Researcher: The target is the acyl carrier protein from Luteibacter anthropi: MNDDDILHVIAVNVVRKTQGDPKAITRSSRLTELGLTSIDVIEVLFDVEEDLGKALGRPIKLDDADIAGETVGDLVEAVKKTLTPQPAGGHAPPPHGTLPHGTPPTGRHH

The starting antibody Fv, with heavy chain (HC) and light chain (LC) each numbered sequentially, is: VH: QVQLQESGPGLVKPSETLSLTCTVSGGFNSNYLWSWIRQPPGKGLEWIGYILYSGGASYNPSLKSRVTISVDTSKKQFSLKLSSVTAADTAVYYCARISSLGGGLAIDIWGQGTMVTVSS VL: QSALTQPASVSGSPGQSITISCTGTSSYVGGFNSVSWYQQHPGKAPKFMIYDVSKRPSGVSNRFSGSKSGNTASLTISGLQAEDEADYYCSSLLGRSNVAFGGGTKLTVL

Predicted structure:
């Protein structure tokens, strides 16, 4: 799945709550400014996990630590991280560049 | 006025499954999380888990392997199953509603609680 | 072990003010870190007293107030009365899988 596919899955589930246009949802959209309550956000996360699970044919669970951000873009990055194979190592933050192509050094981009 | 009422057996044998139902009078919908909480005699409150109206559930990691929460929207009910019980599971069990209030989440409605004793 | 720490007991005389502390150990940020307070008399269900740090539900006396500084939330009870003698719990949803309670504080009115 590419970034636009992930954004679309998120946007469809957000507008189920907001009754808006999914095309108006961007990576910079703030979840709280979309009129979602904290419980709405929790439900969107469960629905996104279910939709991704169906699309990928396996259970998908987002880590609460990865979804602590405030924007739809933060959710897109959390999904990408969950779909990327985990690097060896215990509690080290997952590097953003664990994908074969475009692997950056560690979780910092400089 | 919304009220929550726990029901189920008050006595459960060790190794068996504890099963409780919460009946909601009033609004049972997706605006809330529907939760189970327990309190062993003379001890503090322990969160067990919650379920969304849509069926997504979240559990206390310490209980996750033994807990299932389910929802029946047509009956305005959600239920708790706790498997492989021991004496340590003896407690008052509460069902509760979690709401979005102000800038956060809070438990705003509690059931009366039901005592469940695990004894042979 | 608890993410939320409370003193085991506090005491005060009728008419005085007391404060019960609730100290978090969590690094979680965002909409999940709001604090609520519950009063529990013996043999009774907990009663909803304070939400979102400092707000009172309808029907709760203004003798009860809440505040937060850093990682510590406080419940203050002014004009202590005999019926305030109870157990008090703080609570916060620290994540989707982490609904935390403090250990509880027994308030004695002497």
């Amino acid at each position: 799945m590419n970034d636009d596919d992930i954004l679309h899955v998120i946007a469809v589930n957000v507008v189920r709550k907001t009754q808006g246009d999914p095309k108006a949802i961007t990576r910079s959209s703030r979840l709280t400014e979309l009129g979602l309550t904290s419980i709405d956000v929790i439900e969107v996360l469960f629905d996104v996990e279910e939709d991704l699970g169906k699309a990928l044919g396996r259970p998908i669970k987002l880590d609460d630590a990865d979804i602590a951000g405030e924007t739809v873009g933060d959710l897109v990055e959390a999904v990408k991280k969950t779909l990327t194979p985990q690097p060896a190592g215990g509690h080290a933050p997952p590097p953003h560049g664990t994908l074969p192509h475009g692997t950056p050094p560690t979780g910092r981009h400089h | 006025q919304v009220q929550l009422q726990e029901s189920g057996p008050g006595l459960v044998k060790p190794s068996e499954t504890l099963s409780l139902t919460c009946t909601v009078s009033g609004g049972f919908n997706s605006n809330y999380l529907w939760s189970w909480i327990r309190q062993p005699p003379g001890k503090g409150l322990e969160w067990i888990g919650y379920i969304l109206y849509s069926g997504g559930a979240s559990y206390n990691p310490s209980l996750k392997s033994r807990v299932t929460i389910s929802v029946d929207t047509s009956k305005k009910q959600f239920s708790l199953k706790l498997s492989s019980v021991t004496a340590a599971d003896t407690a008052v069990y509460y069902c509760a509603r979690i709401s979005s209030l102000g800038g956060g989440l809070a438990i705003d409605i509690w059931g009366q609680g039901t005592m469940v004793t695990v004894s042979s | 072990q608890s993410a939320l720490t409370q003193p085991a007991s506090v005491s005060g005389s009728p008419g005085q003010s007391i404060t019960i502390s609730c100290t978090g150990t969590s690094s979680y940020v965002g909409g999940f870190n709001s604090v609520s307070w519950y009063q529990q008399h013996p043999g009774k269900a907990p009663k909803f007293m304070i939400y979102d740090v400092s707000k009172r539900p309808s029907g709760v006396s203004n003798r009860f107030s809440g505040s937060k500084s850093g990682n510590t939330a406080s419940l203050t009870i002014s004009g202590l009365q005999a019926e305030d003698e109870a157990d008090y719990y703080c609570s916060s949803l620290l994540g989707r899988s982490n609904v935390a309670f403090g250990g509880g504080t027994k308030l004695t009115v002497l």

Modeller: All structures here are computed, and every effect on binding is a prediction drawn from them rather than a measurement.

Researcher: What does the first candidate, HC Gly56Arg + LC Asn33Lys, do?

Modeller: The predicted effect is positive. HC Gly56, in CDR-H2, only grazes the target's Phe46. Arginine rests against that ring and forms salt bridges with Asp47 and Glu50 on the same target helix. In CDR-L1, LC Asn33 has no lasting contact, whereas lysine pairs with Glu70 in a target loop. Positive charges plausibly suit this acidic surface, but the mutations arrive together, so neither one, nor any particular bridge, can take the credit. This candidate becomes the template.

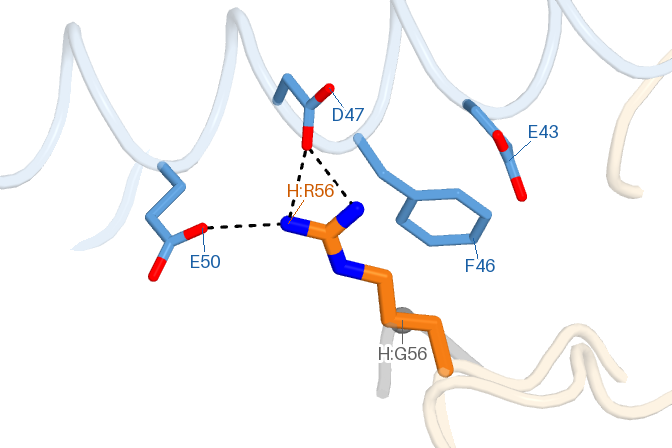
HC Gly56Arg beside target Glu43, Phe46, Asp47 and Glu50, with the old side chain in gray, the new one in orange and target residues in blue. In every panel, a dashed line is a polar contact in that particular model; a bond that most other predictions lack is treated as absent in the text.

Researcher: On that template, how does HC Ser30Gly + LC Arg96Val fare?

Modeller: Predicted binding is essentially unchanged. HC position 30, in CDR-H1, skims target Ile39 and Glu43 with either residue. LC Arg96, in CDR-L3, does much more: it lies against target Ile42, Leu45 and Phe46, forms salt bridges with Glu49 and Asp64, and hydrogen-bonds to the Leu62 backbone, though it also sits near the like charge of Lys61. Valine gives all that up and leans on target Asp63. The pose shifts, and LC Ser97 trades its hydrogen bonds to target Asp64 for a backbone one to Asp63, which may compensate. The template stays.

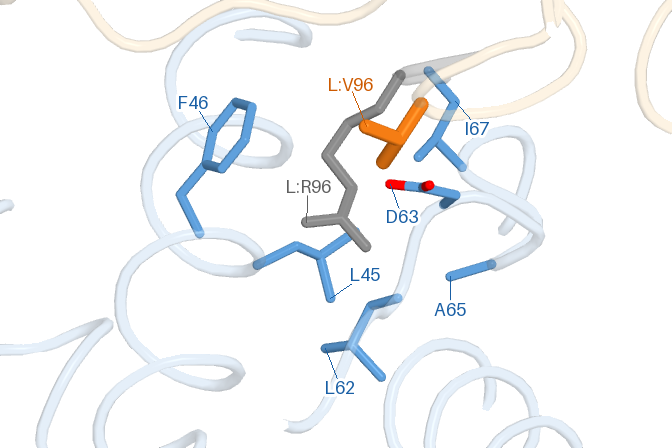
LC Arg96Val, with the old binder laid onto the new pose, near target Leu45, Phe46, Leu62 and Asp63.

Researcher: And HC Arg56Lys + HC Gly104Gln?

Modeller: The pair ranks about level with the template and is not kept. Lysine preserves the contact with target Phe46 and the bridges to Asp47 and Glu50, as one long cation replacing another might. In CDR-H3, Gln104 only brushes target Ser38, like the glycine before it. HC Gly103 gains a backbone hydrogen bond to that serine, while HC Ser100 lets go of target Thr37 and Ile39, and LC Lys33 loses its bridge to target Glu70.

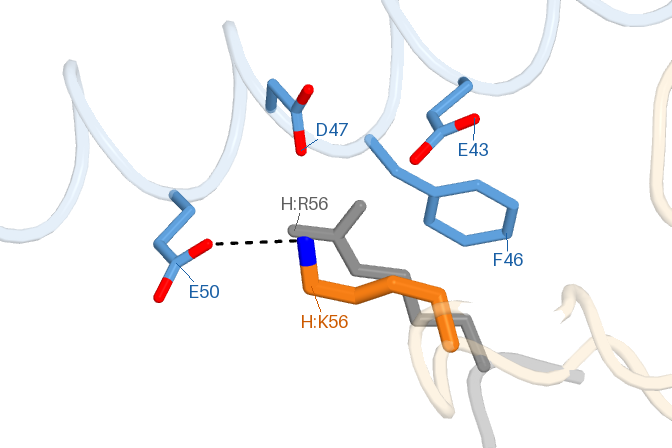
HC Arg56Lys with target Glu43, Phe46, Asp47 and Glu50.

Researcher: What if that charge is removed, with HC Arg56Thr?

Modeller: There is no clear predicted gain or loss. Threonine still sits against target Phe46, but it is short and neutral, and the bridges to Asp47 and Glu50 disappear. LC Ser97 also loses its hydrogen bonds to target Asp64. I infer that the bridges from HC position 56 add little, perhaps because pairing charges carries a cost in displaced water. Arginine remains in the template.

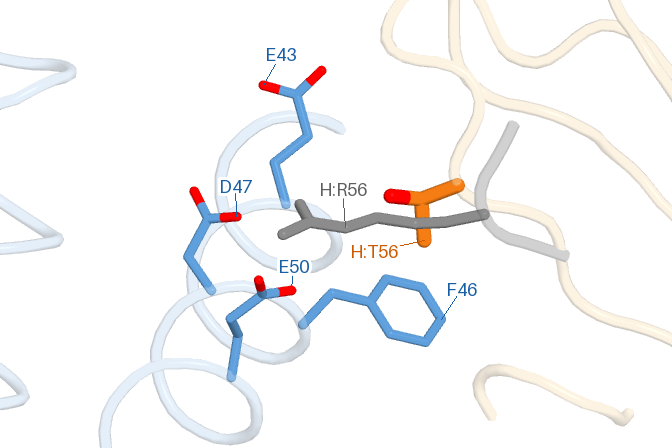
HC Arg56Thr alongside target Phe46, Asp47 and Glu50.

Researcher: What is the outcome for HC Leu33Arg?

Modeller: A large predicted loss, so leucine stays. HC Leu33, in CDR-H1, makes a hydrophobic contact with Ile39 on the target helix. Arginine still touches Ile39, but gains no acidic partner. The pose moves and CDR-H3 loosens: HC Ser100 loses its contact with target Thr37 and its hydrogen bond to the Ile39 backbone, and HC Leu105 comes away from target Ser38. A long, charged side chain probably fits this nonpolar spot poorly, however acidic the target is overall.

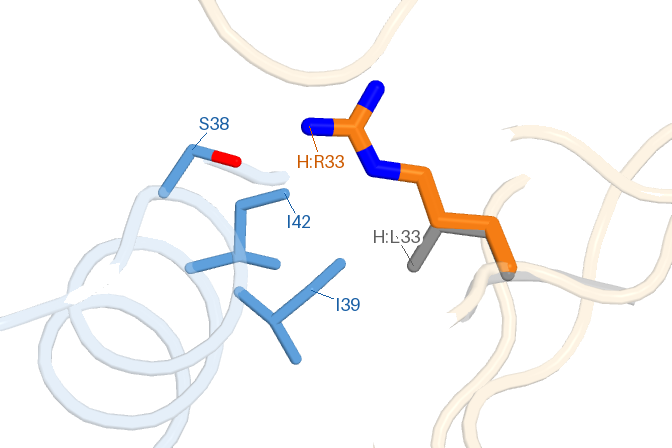
HC Leu33Arg near target Ser38, Ile39 and Ile42, with the old binder superimposed on the new pose.

Researcher: How does LC Pro57Ala compare?

Modeller: Its predicted effect is neutral. Neither proline nor alanine at this CDR-L2 position makes a lasting contact with the target. The pose shifts, but the contacts do not explain why. The mutation is not carried forward.

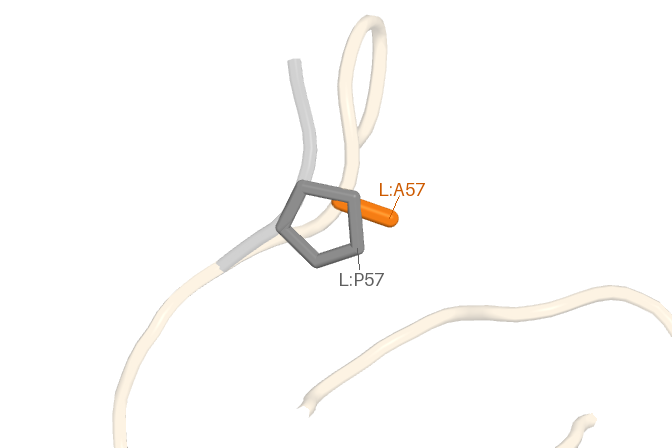
LC Pro57Ala, with no target residue close enough to be drawn.

Researcher: What about HC Leu52His?

Modeller: It ranks much the same as the template. HC Leu52, in CDR-H2, lies against target Glu43. Histidine keeps that contact and adds a hydrogen bond to the glutamate, in a shifted pose. The new bond may merely replace one that these polar groups would make with water. Leucine is retained.

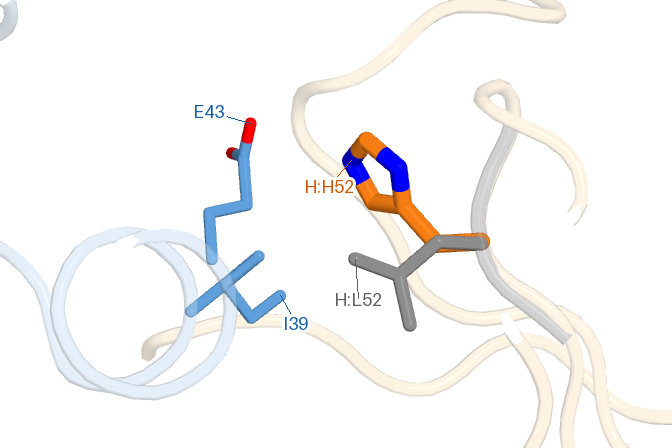
HC Leu52His beside target Ile39 and Glu43, with the old binder laid onto the new pose.

Researcher: What happens with HC Leu105Tyr + LC Asn98Met?

Modeller: That combination is computed to be unfavorable. HC Leu105, in CDR-H3, nestles against target Ser38 and Ile39. Tyrosine keeps those contacts, reaches Ile42 and hydrogen-bonds to the Ser38 backbone. LC position 98, in CDR-L3, has no stable target contact before or after. The added contacts do not account for the loss. The ring could be too bulky, or methionine could disturb its own loop, and this pair cannot separate the two. Both are dropped.

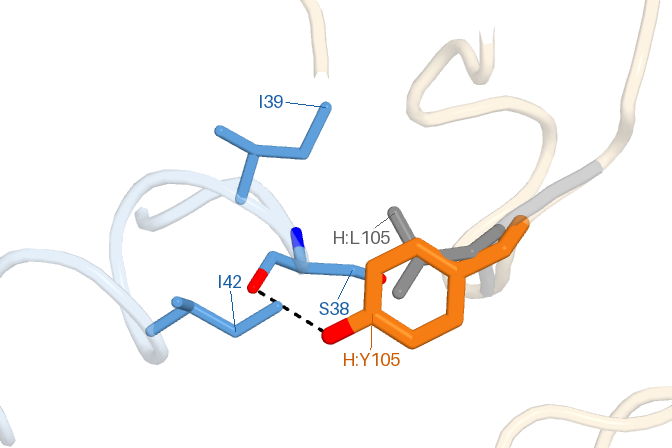
HC Leu105Tyr with target Ser38, Ile39 and Ile42, the old binder overlaid on the new pose.

Researcher: And HC Leu33Met + HC Leu52Val?

Modeller: Predicted binding holds about steady. Methionine keeps the contact with target Ile39 and extends to Ile42. Valine stays against target Glu43 and also meets Phe46. Nearby, HC Ser54 gains a hydrogen bond to target Glu43, while LC Ser97 loses one to target Asp64. Both replacements are nonpolar and unlikely to crowd the helix, which may be why they are tolerated together. The template does not change.

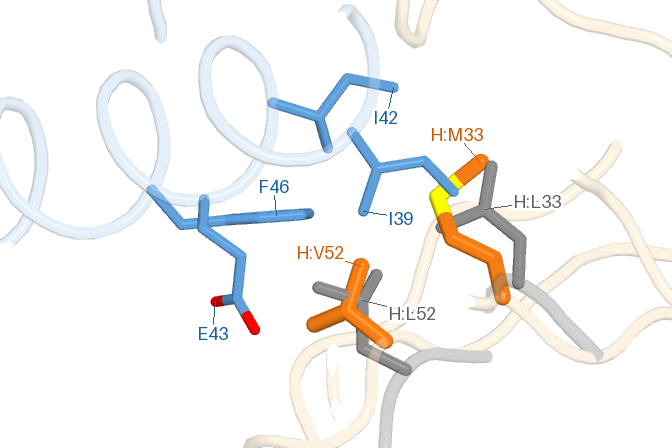
HC Leu33Met + HC Leu52Val against target Ile39, Ile42, Glu43 and Phe46.

Researcher: Where does HC Leu52Pro + LC Arg96Val rank?

Modeller: It ranks lower and is set aside. Proline still contacts target Glu43. Valine touches target Phe46 and Asp63 but lacks the arginine's salt bridges, and as the pose shifts, LC Ser97 again moves from target Asp64 to Asp63. The same valine carries no net predicted cost alongside HC Ser30Gly, so suspicion falls on proline, whose ring restricts the backbone and might distort CDR-H2. That is an inference, since proline is not seen alone.

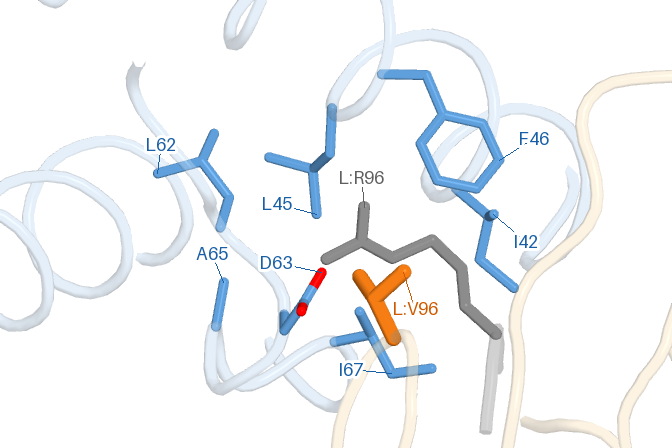
LC Arg96Val among target Ile42, Leu45, Phe46, Leu62 and Asp63.

Researcher: What does HC Ser30Gly + HC Ala57Met give?

Modeller: No appreciable change in predicted binding. HC position 30 still only skims target Ile39 and Glu43. In CDR-H2, Met57 grazes target Phe46 just as alanine does, so its extra length finds little use. The pose shifts, but both positions stay on the fringe of the interface. Neither mutation is kept.

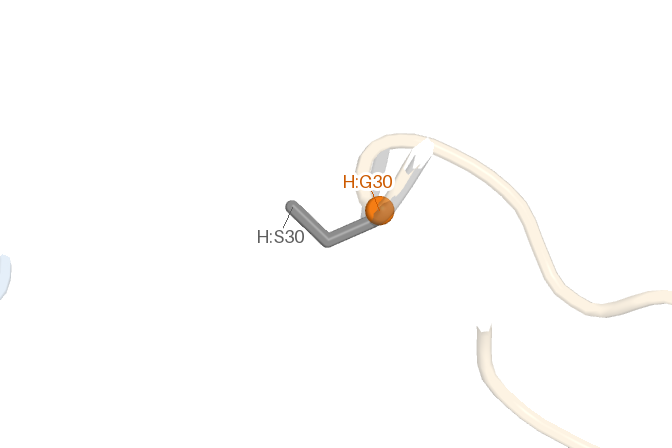
HC Ser30Gly, with the old binder laid onto the new pose and no target residue near enough to be drawn.

Researcher: How about HC Ser100His + LC Arg96Gln?

Modeller: The predicted effect is negative. HC Ser100, in CDR-H3, contacts target Thr37 and hydrogen-bonds to the Ile39 backbone. Histidine rests on both residues and bonds to the Ser38 backbone instead. Glutamine at LC position 96 forms no salt bridges. In a shifted pose it lies against target Val41, Leu45 and Ile67, with hydrogen bonds to Asp64 and the Gly69 backbone. HC Tyr50 picks up target Ile42, but LC Lys33 parts from target Glu70. The rearrangement may fit less well, though either mutation could be responsible. The template stands.

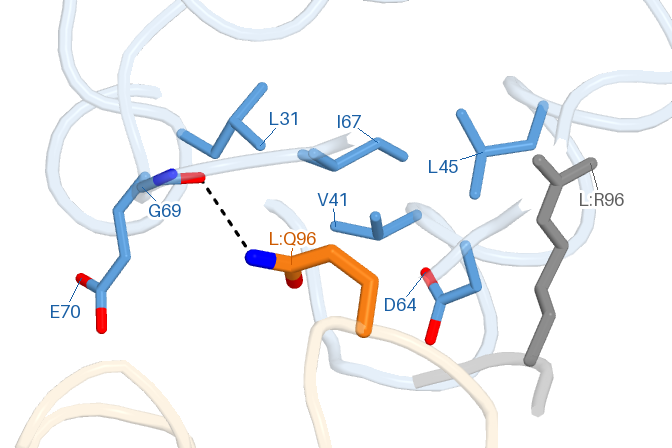
LC Arg96Gln near target Val41, Leu45, Asp64, Ile67 and Gly69, with the old binder superimposed on the new pose.

Researcher: And HC Ser30His + LC Arg96Gly?

Modeller: Predicted binding is reduced, so this pair is dropped. Histidine, like serine, hardly reaches target Ile39 and Glu43. Glycine replaces all of the arginine's contacts with backbone hydrogen bonding to target Ala65. The pose changes, HC Ser100 leaves target Thr37, and LC Ser97 loses its bonds to target Asp64 without the switch to Asp63 seen with valine. That missing compensation could explain the loss, although histidine may contribute too.

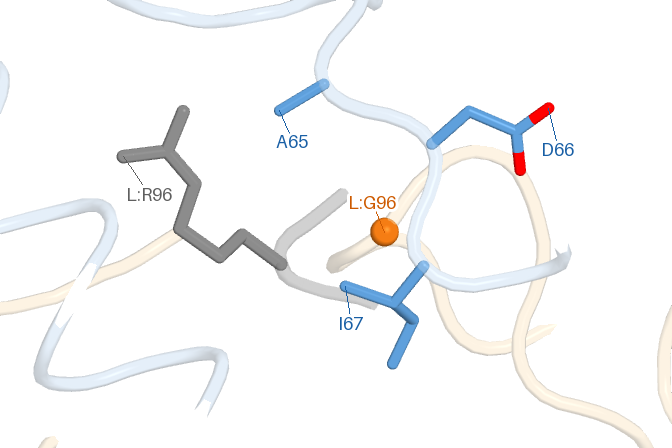
LC Arg96Gly beside target Ala65, Asp66 and Ile67, with the old binder overlaid on the new pose.

Researcher: What does HC Leu33Tyr do?

Modeller: It is computed to be strongly unfavorable. Tyrosine touches target Ile42 as well as Ile39, and the pose shifts. Methionine reaches the same residues without a predicted penalty in its paired candidate, so the contacts alone do not explain this. Taken with the arginine result, it suggests a snug nonpolar site that resists large side chains with polar ends. Leucine stays.

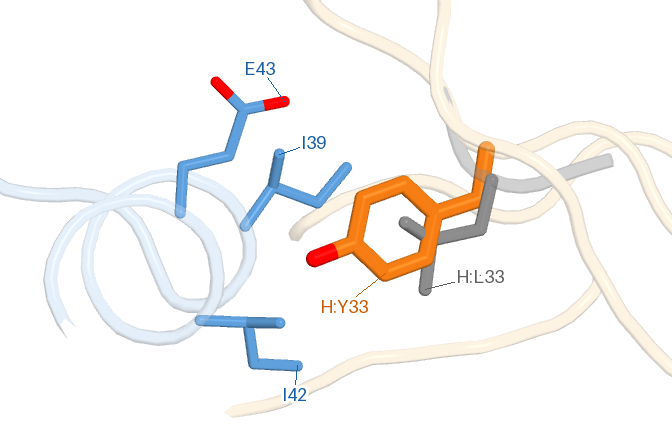
HC Leu33Tyr with target Ile39, Ile42 and Glu43.

Researcher: What is the effect of HC Arg56Asn?

Modeller: It ranks roughly even with the template, which keeps its arginine. Asparagine holds on to target Phe46 but forms no bridges to Asp47 or Glu50. The pose shifts, and LC Ser97 loses a hydrogen bond to target Asp64. Arginine, lysine, threonine and asparagine all rest on Phe46, so that contact may matter more here than charge.

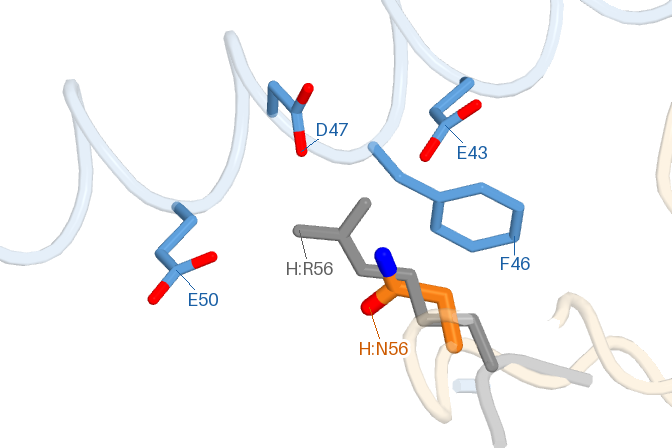
HC Arg56Asn next to target Phe46, Asp47 and Glu50.

Researcher: How does LC Leu93Phe fare?

Modeller: It brings a predicted gain and becomes the template. LC Leu93, in CDR-L3, has no lasting target contact, and phenylalanine only brushes target Ile67. The larger changes are elsewhere, as the pose shifts. LC Arg96 leaves target Leu45 and the Leu62 backbone, moves away from the like charge of Lys61, and settles against Asp63 with a salt bridge. HC Lys64, in the framework, also bridges to target Asp63. The ring probably acts indirectly, seating CDR-L3 so that the charges match better.

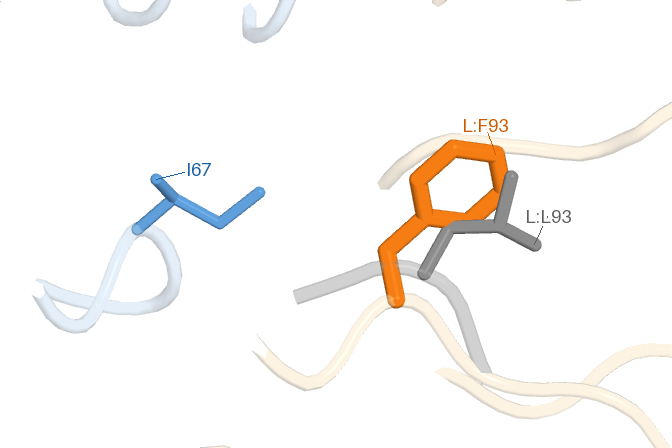
LC Leu93Phe near target Ile67, with the old binder laid onto the new pose.

Researcher: Which design is best overall?

Modeller: This latest one, carrying HC Gly56Arg + LC Asn33Lys + LC Leu93Phe. Its predicted binding is much improved over the start, and its interface is modelled with confidence. The sequence is: VH: QVQLQESGPGLVKPSETLSLTCTVSGGFNSNYLWSWIRQPPGKGLEWIGYILYSGRASYNPSLKSRVTISVDTSKKQFSLKLSSVTAADTAVYYCARISSLGGGLAIDIWGQGTMVTVSS VL: QSALTQPASVSGSPGQSITISCTGTSSYVGGFKSVSWYQQHPGKAPKFMIYDVSKRPSGVSNRFSGSKSGNTASLTISGLQAEDEADYYCSSFLGRSNVAFGGGTKLTVL

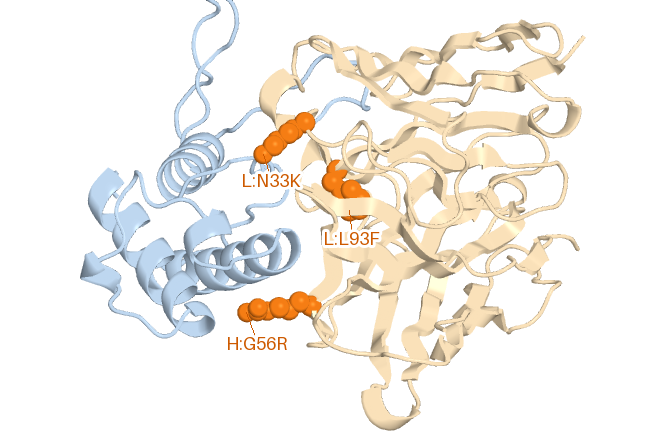
The whole final complex, with the target in pale blue, the binder in pale orange and side chains that differ from the start as orange spheres.

Researcher: So what does this target want from a binder?

Modeller: The predictions favor nonpolar side chains of moderate size around the target's Ile39. HC position 33 is the most clearly sensitive: keep leucine, or possibly methionine, and avoid arginine and tyrosine. HC Ser100 and Leu105 hold the neighboring target stretch from Thr37 to Ile39, and enlarging either comes with a predicted loss, though only in paired mutations.

Further along the helix, HC position 52 accepts leucine, histidine or valine against target Glu43, while proline is suspect. HC position 56 appears to want a side chain that rests on target Phe46, with positive charge optional.

Around the target's acidic loop, the favored design pairs LC Lys33 with target Glu70 and gathers HC Lys64, LC Arg96 and LC Ser97 at target Asp63, with LC Phe93 apparently helping to set the pose. LC Arg96 also reaches target Ile42, Phe46 and Glu49, and is the safest choice there, although valine is tolerated in one pairing. Extra contacts alone do not bring a predicted gain, so avoid adding bulk near target Ile39 just to make them.